The binder covered a patch of a DUF4440 domain-containing protein from Bacilli, made up of aromatic and aliphatic side chains on several strands, a short helix and neighbouring polar loops. Nothing was measured: all structures and outcomes described here were computed.

Target sequence: MNNIKEVLNGYFVAWNEGFISKNGDGIRGYMSKSFVGYWAHSSIDHPEPYYYDYDLNSVLNQMNNAEKSFEVVTITERKNGEEYIISGRETNEINGEPYAAQCMFVWRKEDGEWKLLREYIELER

Starting nanobody, numbered sequentially along the chain: QVQLVETGGGLVQAGGSLRLSCAASGRTEYIYVSAWFRQAPGTEREFVALIKFPPKIKYADSVKGRFVISRDNDKNMAYLQMNSLKSEDTAIYYCGATERGTDEDLREEEAYDYWGQGTQVTVSS

Co-folded model of the target and the binder:
């Protein structure tokens, strides 16, 4: 439980470092090779997936003054402690304005390391 | 409601360059696709380029290698850098944006919820 919270915090630190460096390698280091993500909002019924190799540098280069944070709501242990489902609220603060999303993450232990396997991000209205 | 305004059009000689800008205002936080279309006299509005999240960039075959689309989310700006301009690039260029759609739909003008008023690009020989 507390280990996975530390991993999750490190993931968000990597995002915030990436917003400065414009290099997504730290973020990708947390991702499973089997990663699948979805980004949506209430007007999108069929969000398209993105995968391990998605263009993180393009995302980082589109935001110059951004800060990402996350508030955990639930943590569910699965598969005898080898997997966690985490739900919560992610906030992107862009030029001081907060933009919040409801998020679900799946983290899986792979070769002794925790990797982000799945993410679903739904932007709040 | 979102408002889009194009700037940067003008008269340029063949082989020259122009950079178009599209400024978005209003409720822009849900705009995940920005696109450029163009319309020459006597034709229908045709797709030029798009940039979206999940991160993907697409170009019409006629402009690949010459035009570059980009976005700055901090400033709510989309740009079209047009290089090696040809007389057939003469058109009114329109910036479009949408909160929804799939990759297959996004080459169609009907996929876009918001449009600017257009900016004239004229390429002389």
């Amino acid at each position: 439980m507390n280990n996975i919270k530390e991993v999750l915090n490190g993931y968000f630190v990597a995002w915030n470092e990436g917003f400065i460096s414009k290099n997504g390698d730290g973020i990708r280091g947390y991702m499973s090779k089997s990663f699948v993500g979805y980004w949506a909002h209430s007007s999108i019924d069929h969000p398209e997936p993105y995968y391990y190799d998605y263009d993180l540098n393009s995302v980082l280069n589109q935001m110059n003054n951004a800060e990402k944070s996350f508030e955990v709501v639930t943590i569910t242990e699965r598969k005898n402690g080898e997997e966690y489902i985490i739900s919560g609220r992610e906030t992107n603060e862009i030029n001081g304005e907060p933009y919040a999303a409801q998020c679900m993450f799946v983290w899986r232990k792979e070769d002794g390391e925790w990797k982000l396997l799945r993410e679903y991000i739904e932007l709040e209205r | 409601q979102v408002q889009l305004v194009e700037t940067g059009g003008g008269l340029v000689q063949a082989g020259g360059s122009l950079r178009l800008s599209c400024a978005a205002s209003g409720r822009t936080e849900y705009i995940y696709v920005s696109a450029w279309f163009r319309q020459a006299p006597g034709t229908e509005r045709e797709f030029v380029a798009l940039i979206k999240f999940p991160p993907k960039i697409k170009y019409a075959d006629s402009v690949k290698g010459r035009f570059v689309i980009s976005r700055d989310n901090d400033k709510n700006m989309a740009y079209l850098q047009m290089n090696s301009l040809k007389s057939e690039d003469t058109a009114i260029y329109y910036c479009g944006a949408t909160e929804r759609g799939t990759d297959e739909d996004l080459r169609e003008e009907e996929a876009y919820d918001y449009w600017g008023q257009g900016t004239q690009v004229t390429v002389s020989s």

In the starting model, binder Tyr30 in CDR1 lay against target Leu123, Glu124 and Arg125. From CDR2, Phe53, Pro54 and Pro55 together covered target Trp39, Tyr50, Tyr54, Asp55 and Val59. Framework residues Arg71, Asn73 and Asp74 met the target stretch from Gln62 to Asn65, and Glu99 in CDR3 bonded through its backbone to target His41. Each mutant was built from the running best and compared with it.

Changing isoleucine 51 to histidine in CDR2 was predicted to be deleterious. The isoleucine had only grazed target Gln62, and the mutant could not be placed reliably, so contacts did not explain the loss.

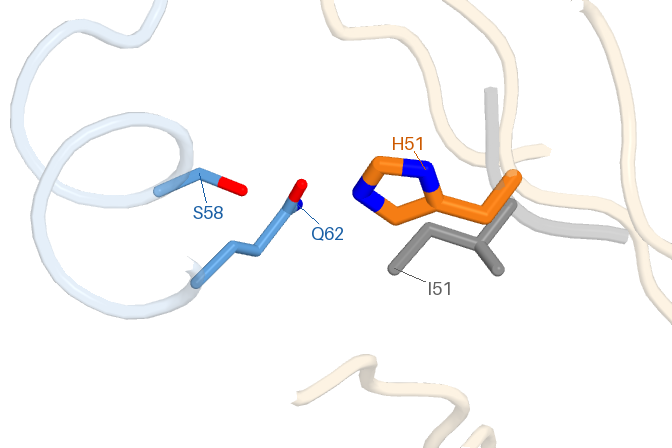
Isoleucine 51 to histidine near target Ser58 and Gln62, with the old side chain gray, the new one orange and target residues blue. Each close-up shows one of several predicted models, with close polar atoms joined by dashes; the description keeps to bonds found in a majority of the models.

With phenylalanine 53 to tyrosine and glutamate 99 to serine, the modelled interface deteriorated sharply. Phe53 had rested on target Trp39, Tyr50 and Val59, and Glu99 had bonded to target His41. A hydroxyl may have been costly on that hydrophobic surface, but no dependable pose emerged and the two changes were not separated.

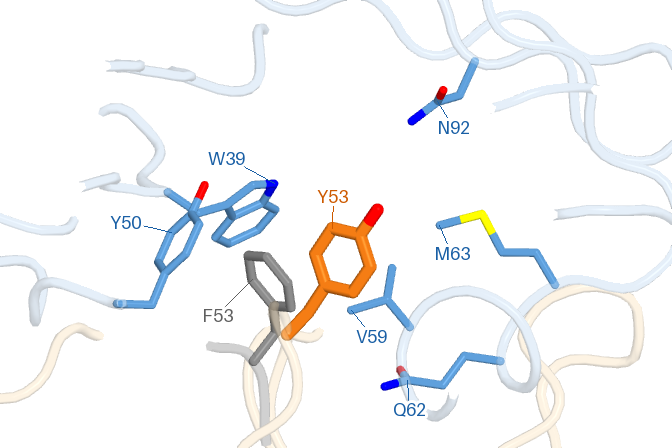
Phenylalanine 53 to tyrosine, with target Trp39, Tyr50, Val59 and Met63.

Proline 55 to alanine with lysine 58 to tyrosine, both in CDR2, was superior by the score and became the running best. Alanine made only light contact where proline had pressed on target Tyr54, Asp55 and Val59, and position 58 had no lasting contact in either form. Binder Pro54 gained packing on target Tyr54 and a backbone hydrogen bond to target Gln62, although binder Phe53 lost some packing. Removing one of two consecutive prolines may have let the loop settle differently, but neither change was tested alone.

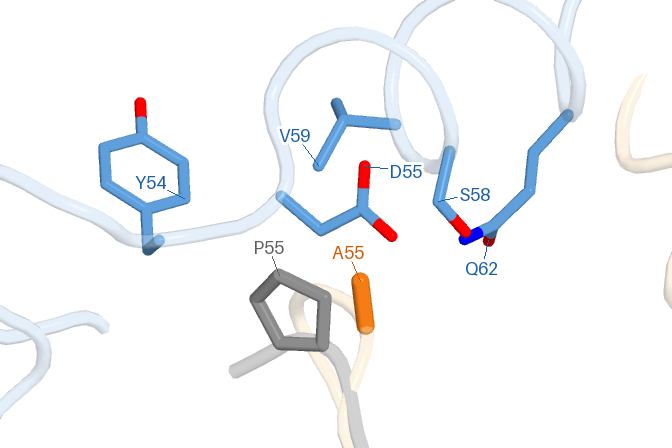
Proline 55 to alanine beside target Tyr54, Asp55, Val59 and Gln62.

Aspartate 103 to serine in CDR3 was predicted to be neutral and was not kept. It removed a negative charge near target Glu48, but the salt bridge from binder Lys56 to that glutamate and a bond from binder Glu99 to target Ser43 also disappeared, perhaps cancelling any benefit.

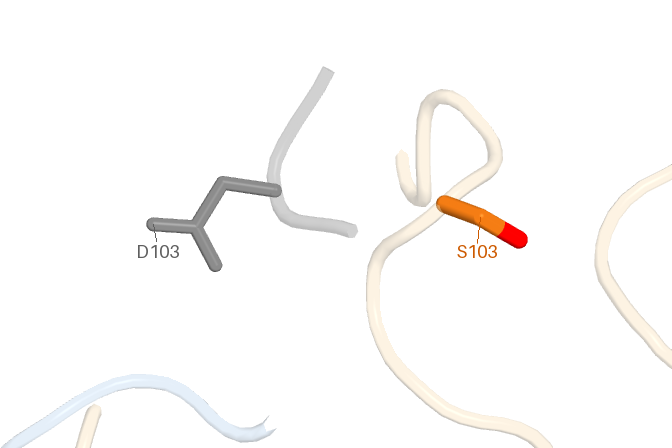
Aspartate 103 to serine, with the old binder overlaid on the new pose and no target residue near enough to draw.

The change of isoleucine 31 to glycine in CDR1 strengthened the modelled interaction and was carried forward. Isoleucine had made no persistent contact, whereas the glycine backbone took over a hydrogen bond to target His41 from binder Tyr30. That tyrosine left target Arg125 and settled against target Trp39, Met63 and Ile94. Glycine's small size and backbone freedom probably allowed the aromatic ring to reach this hydrophobic site.

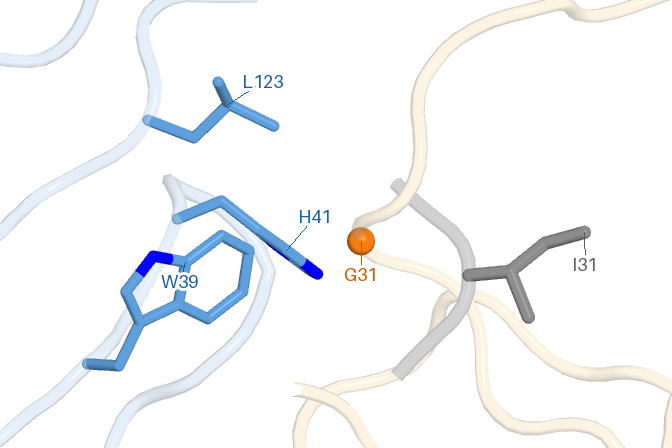
Isoleucine 31 to glycine near target Trp39, His41 and Leu123.

Phenylalanine 53 to asparagine, paired with arginine 100 to lysine in CDR3, was far inferior by the score. The pose became uncertain. Arg100 had merely brushed target Ser43, while Phe53 had covered target Trp39, Val59 and Met63, so replacing the ring with a small polar amide was the likelier cause.

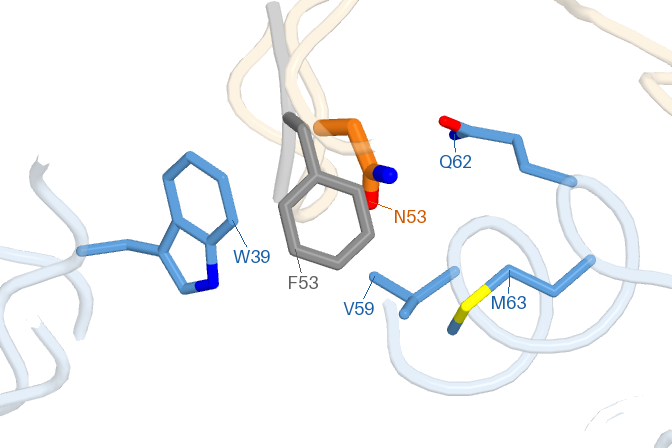
Phenylalanine 53 to asparagine, with target Trp39, Val59, Gln62 and Met63.

Threonine 28 to leucine in CDR1 with proline 54 to leucine made the modelled interaction much weaker. Position 28 stayed in marginal contact with target Tyr99. Leu54 lay on target Tyr50 and Val59 but lacked proline's packing on target Trp39 and its backbone bond to target Gln62, and both flanking binder residues lost packing. The rigid proline may have been holding CDR2 in shape.

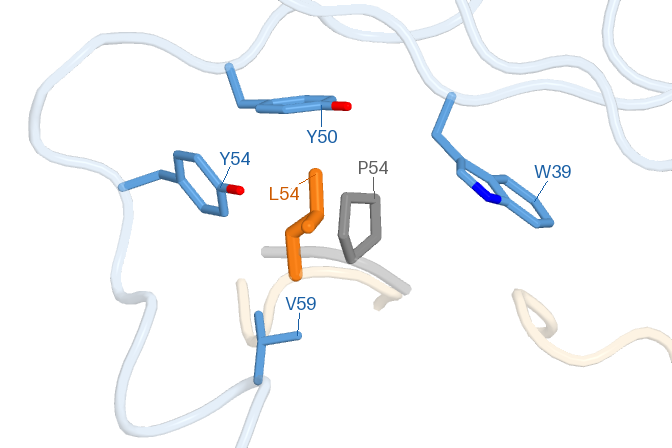
Proline 54 to leucine among target Trp39, Tyr50, Tyr54 and Val59.

Proline 54 to arginine, made alone, was predicted to be deleterious. Arginine retained target Trp39 and Tyr50, reached Trp15 and formed a salt bridge with Glu119, but it also came close to the positive target Lys68 and lost the backbone bond to Gln62. The added contacts apparently did not compensate for the proline.

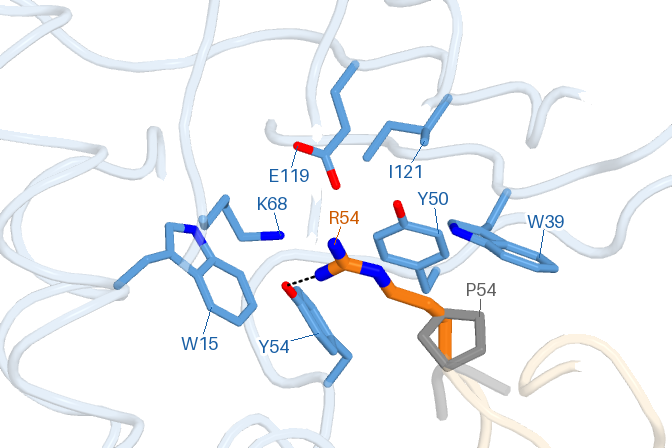
Proline 54 to arginine, with target Trp15, Trp39, Tyr50, Lys68 and Glu119.

The modelled interface deteriorated with alanine 55 to histidine plus glycine 101 to phenylalanine in CDR3. His55 added target Tyr50 to alanine's contact with Tyr54, and Phe101 lay against target His41 and Ile44, where glycine had scarcely reached Ile44. These gains left the outcome unexplained.

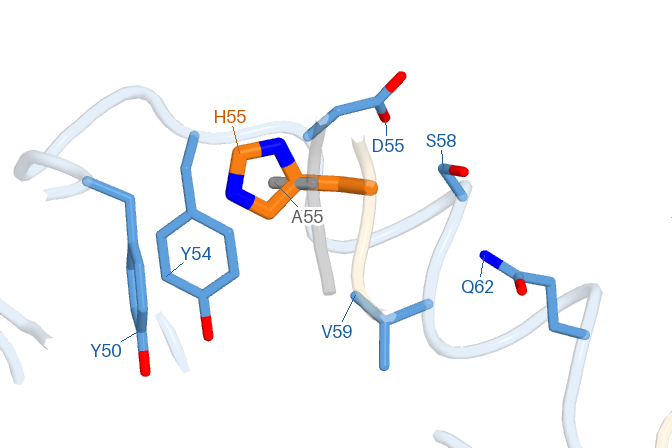
Alanine 55 to histidine beside target Tyr50, Tyr54, Asp55 and Val59.

Glycine 31 to serine with alanine 55 to leucine was predicted to be strongly deleterious. Serine lost the backbone bond to target His41, and binder Tyr30 lost target Met63, partly undoing the earlier CDR1 rearrangement. Leu55 spread over target Tyr50, Tyr54, Asp55 and Val59, while binder Pro54 came off Tyr50. Either larger side chain could have displaced its neighbour.

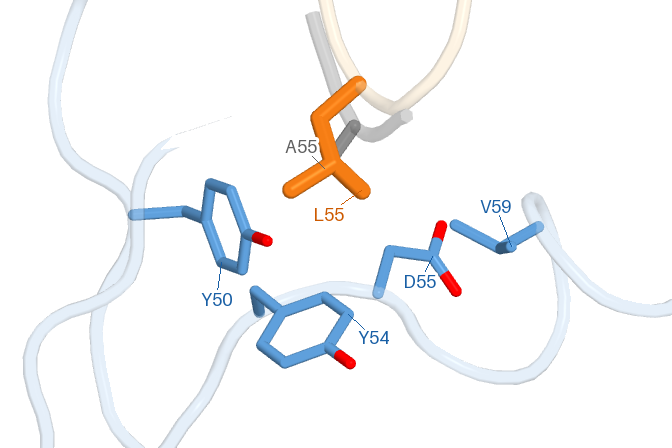
Alanine 55 to leucine against target Tyr50, Tyr54, Asp55 and Val59.

Alanine 55 to glycine weakened the modelled interaction. Packing on target Tyr54 was lost, as was the backbone bond from binder Pro54 to target Gln62. The methyl group probably supplied a modest contact and kept the loop from becoming too flexible.

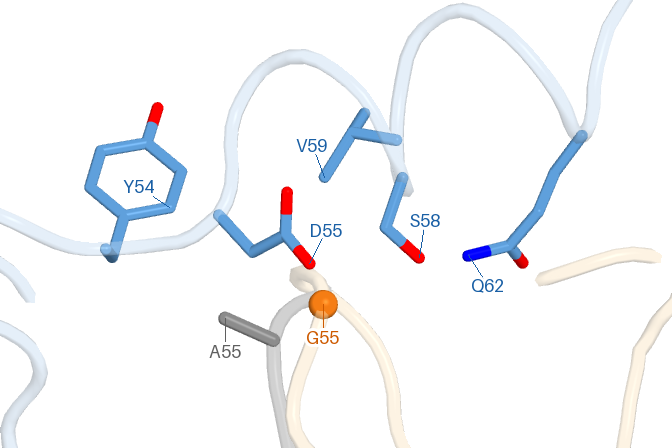
Alanine 55 to glycine near target Tyr54, Asp55, Val59 and Gln62.

Arginine 27 to phenylalanine in CDR1 with glycine 101 to threonine left the score essentially unchanged, and neither was retained. Position 27 remained without a stable contact. Thr101 packed against target Ser43 and Ile44 and made a backbone-to-backbone bond with Ser43, with no net benefit to the pair.

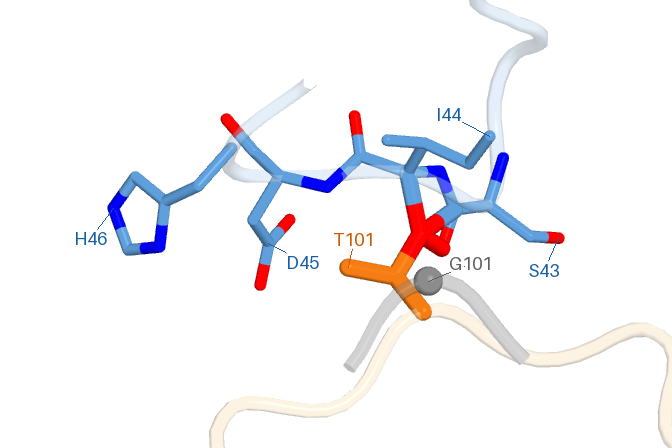
Glycine 101 to threonine beside target Ser43, Ile44, Asp45 and His46.

Isoleucine 51 to phenylalanine was inferior by the score. Both side chains rested on target Gln62, but binder Phe53, Pro54 and Ala55 lost target Val59, Trp39 and Tyr54, respectively, despite new polar contacts elsewhere. Since histidine had also fared poorly, a ring at position 51 may have disturbed the seating of CDR2.

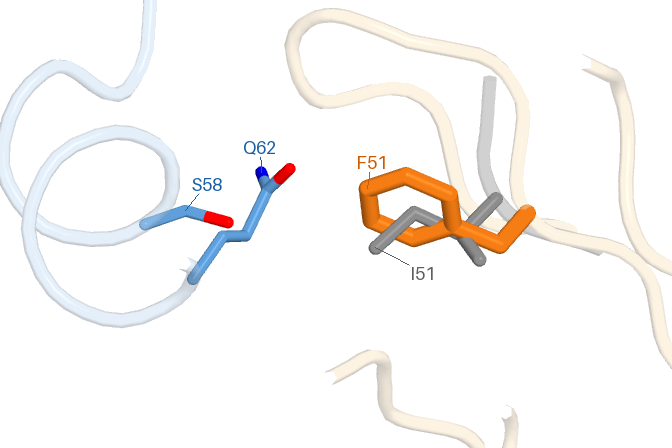
Isoleucine 51 to phenylalanine near target Ser58 and Gln62.

For isoleucine 57 to leucine in CDR2 with glutamate 99 to threonine, the modelled interaction was weaker. Position 57 skimmed target Ser58 before and after. The short, uncharged threonine could not keep glutamate's salt bridge with target Arg125, which was the more plausible cause, and binder Asn73 also lost its packing on target Gln62.

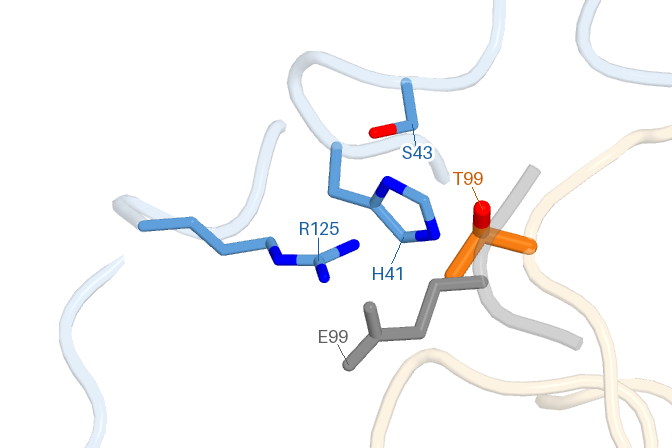
Glutamate 99 to threonine, with target His41, Ser43 and Arg125.

Phenylalanine 53 to valine with alanine 55 to isoleucine was predicted to be highly deleterious. No reliable placement was found. Valine may have been too short to span target Trp39, Val59 and Met63, and isoleucine too bulky for alanine's place beside target Tyr54.

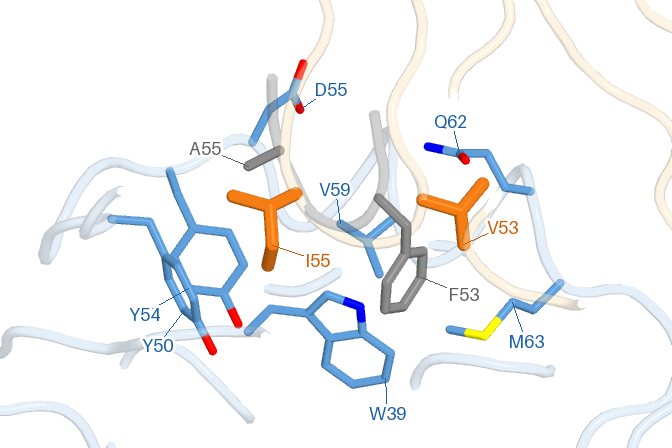
Phenylalanine 53 to valine and alanine 55 to isoleucine, with target Trp39, Tyr54, Val59 and Met63.

Threonine 28 to tyrosine with threonine 102 to aspartate in CDR3 improved the modelled interface and gave a new running best. Tyr28 made no consistent contact, and binder Ala55 lost its packing on target Tyr54. Where Thr102 had no steady partner, Asp102 lay against target His46 and hydrogen-bonded to the backbone of Asp45 and His46. A carboxylate is well suited to backbone amides, and these bonds may have outweighed repulsion from target Asp45, although this change was not isolated.

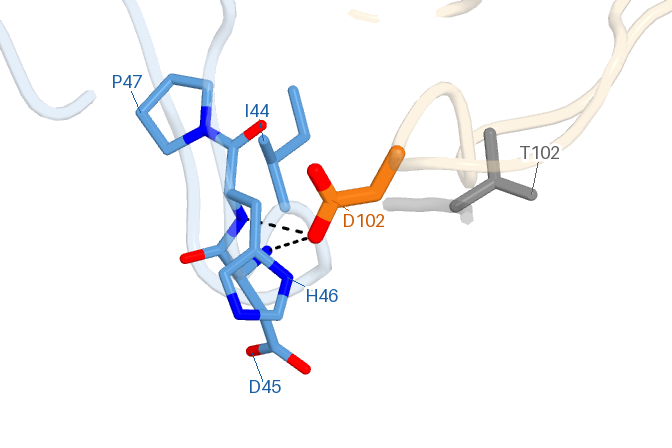
Threonine 102 to aspartate beside target Ile44, Asp45, His46 and Pro47.

Glutamate 108 to arginine with glutamate 109 to proline, both in CDR3, was predicted to be neutral and was not adopted. Neither position engaged the target steadily before or after.

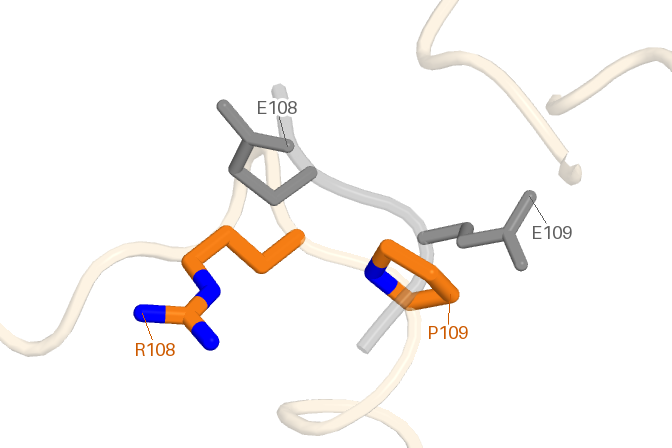
Glutamate 108 to arginine and glutamate 109 to proline, with no target residue within drawing range.

The best design overall carried Tyr28, Gly31, Ala55, Tyr58 and Asp102. It was far superior to the start by the score, and its interface was predicted with confidence.

Final sequence: QVQLVETGGGLVQAGGSLRLSCAASGRYEYGYVSAWFRQAPGTEREFVALIKFPAKIYYADSVKGRFVISRDNDKNMAYLQMNSLKSEDTAIYYCGATERGDDEDLREEEAYDYWGQGTQVTVSS

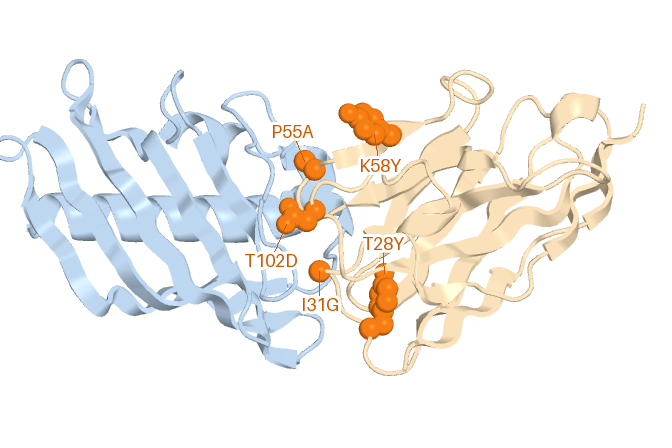
The final complex, with the target pale blue, the binder pale orange and side chains that differ from the start as orange spheres.

The predictions favored a binder that covered the hydrophobic surface around target Trp39 with two aromatic rings. Tyr30 reached target Met63, Ile94 and Tyr99 and bonded to Asn92, apparently helped by glycine at 31, while Phe53 reached target Val59 and Met63. Around Phe53, they favored isoleucine at 51, proline at 54 and a small alanine at 55. Polar contacts completed the modelled interface: binder Glu29 and Glu99 with target Arg125, Lys56 with target Glu48, Asp102 with the backbone of target Asp45 and His46, and framework residues 71 to 74 with target Gln62 to Asn65. The predictions argued against rings at 51, replacement of Pro54 and glycine at 55. On the evidence of paired changes only, they also disfavored replacing Phe53 or Glu99 and enlarging residue 31 or 55. Extra contacts alone did not reliably improve predicted binding, particularly when neighbouring residues lost theirs.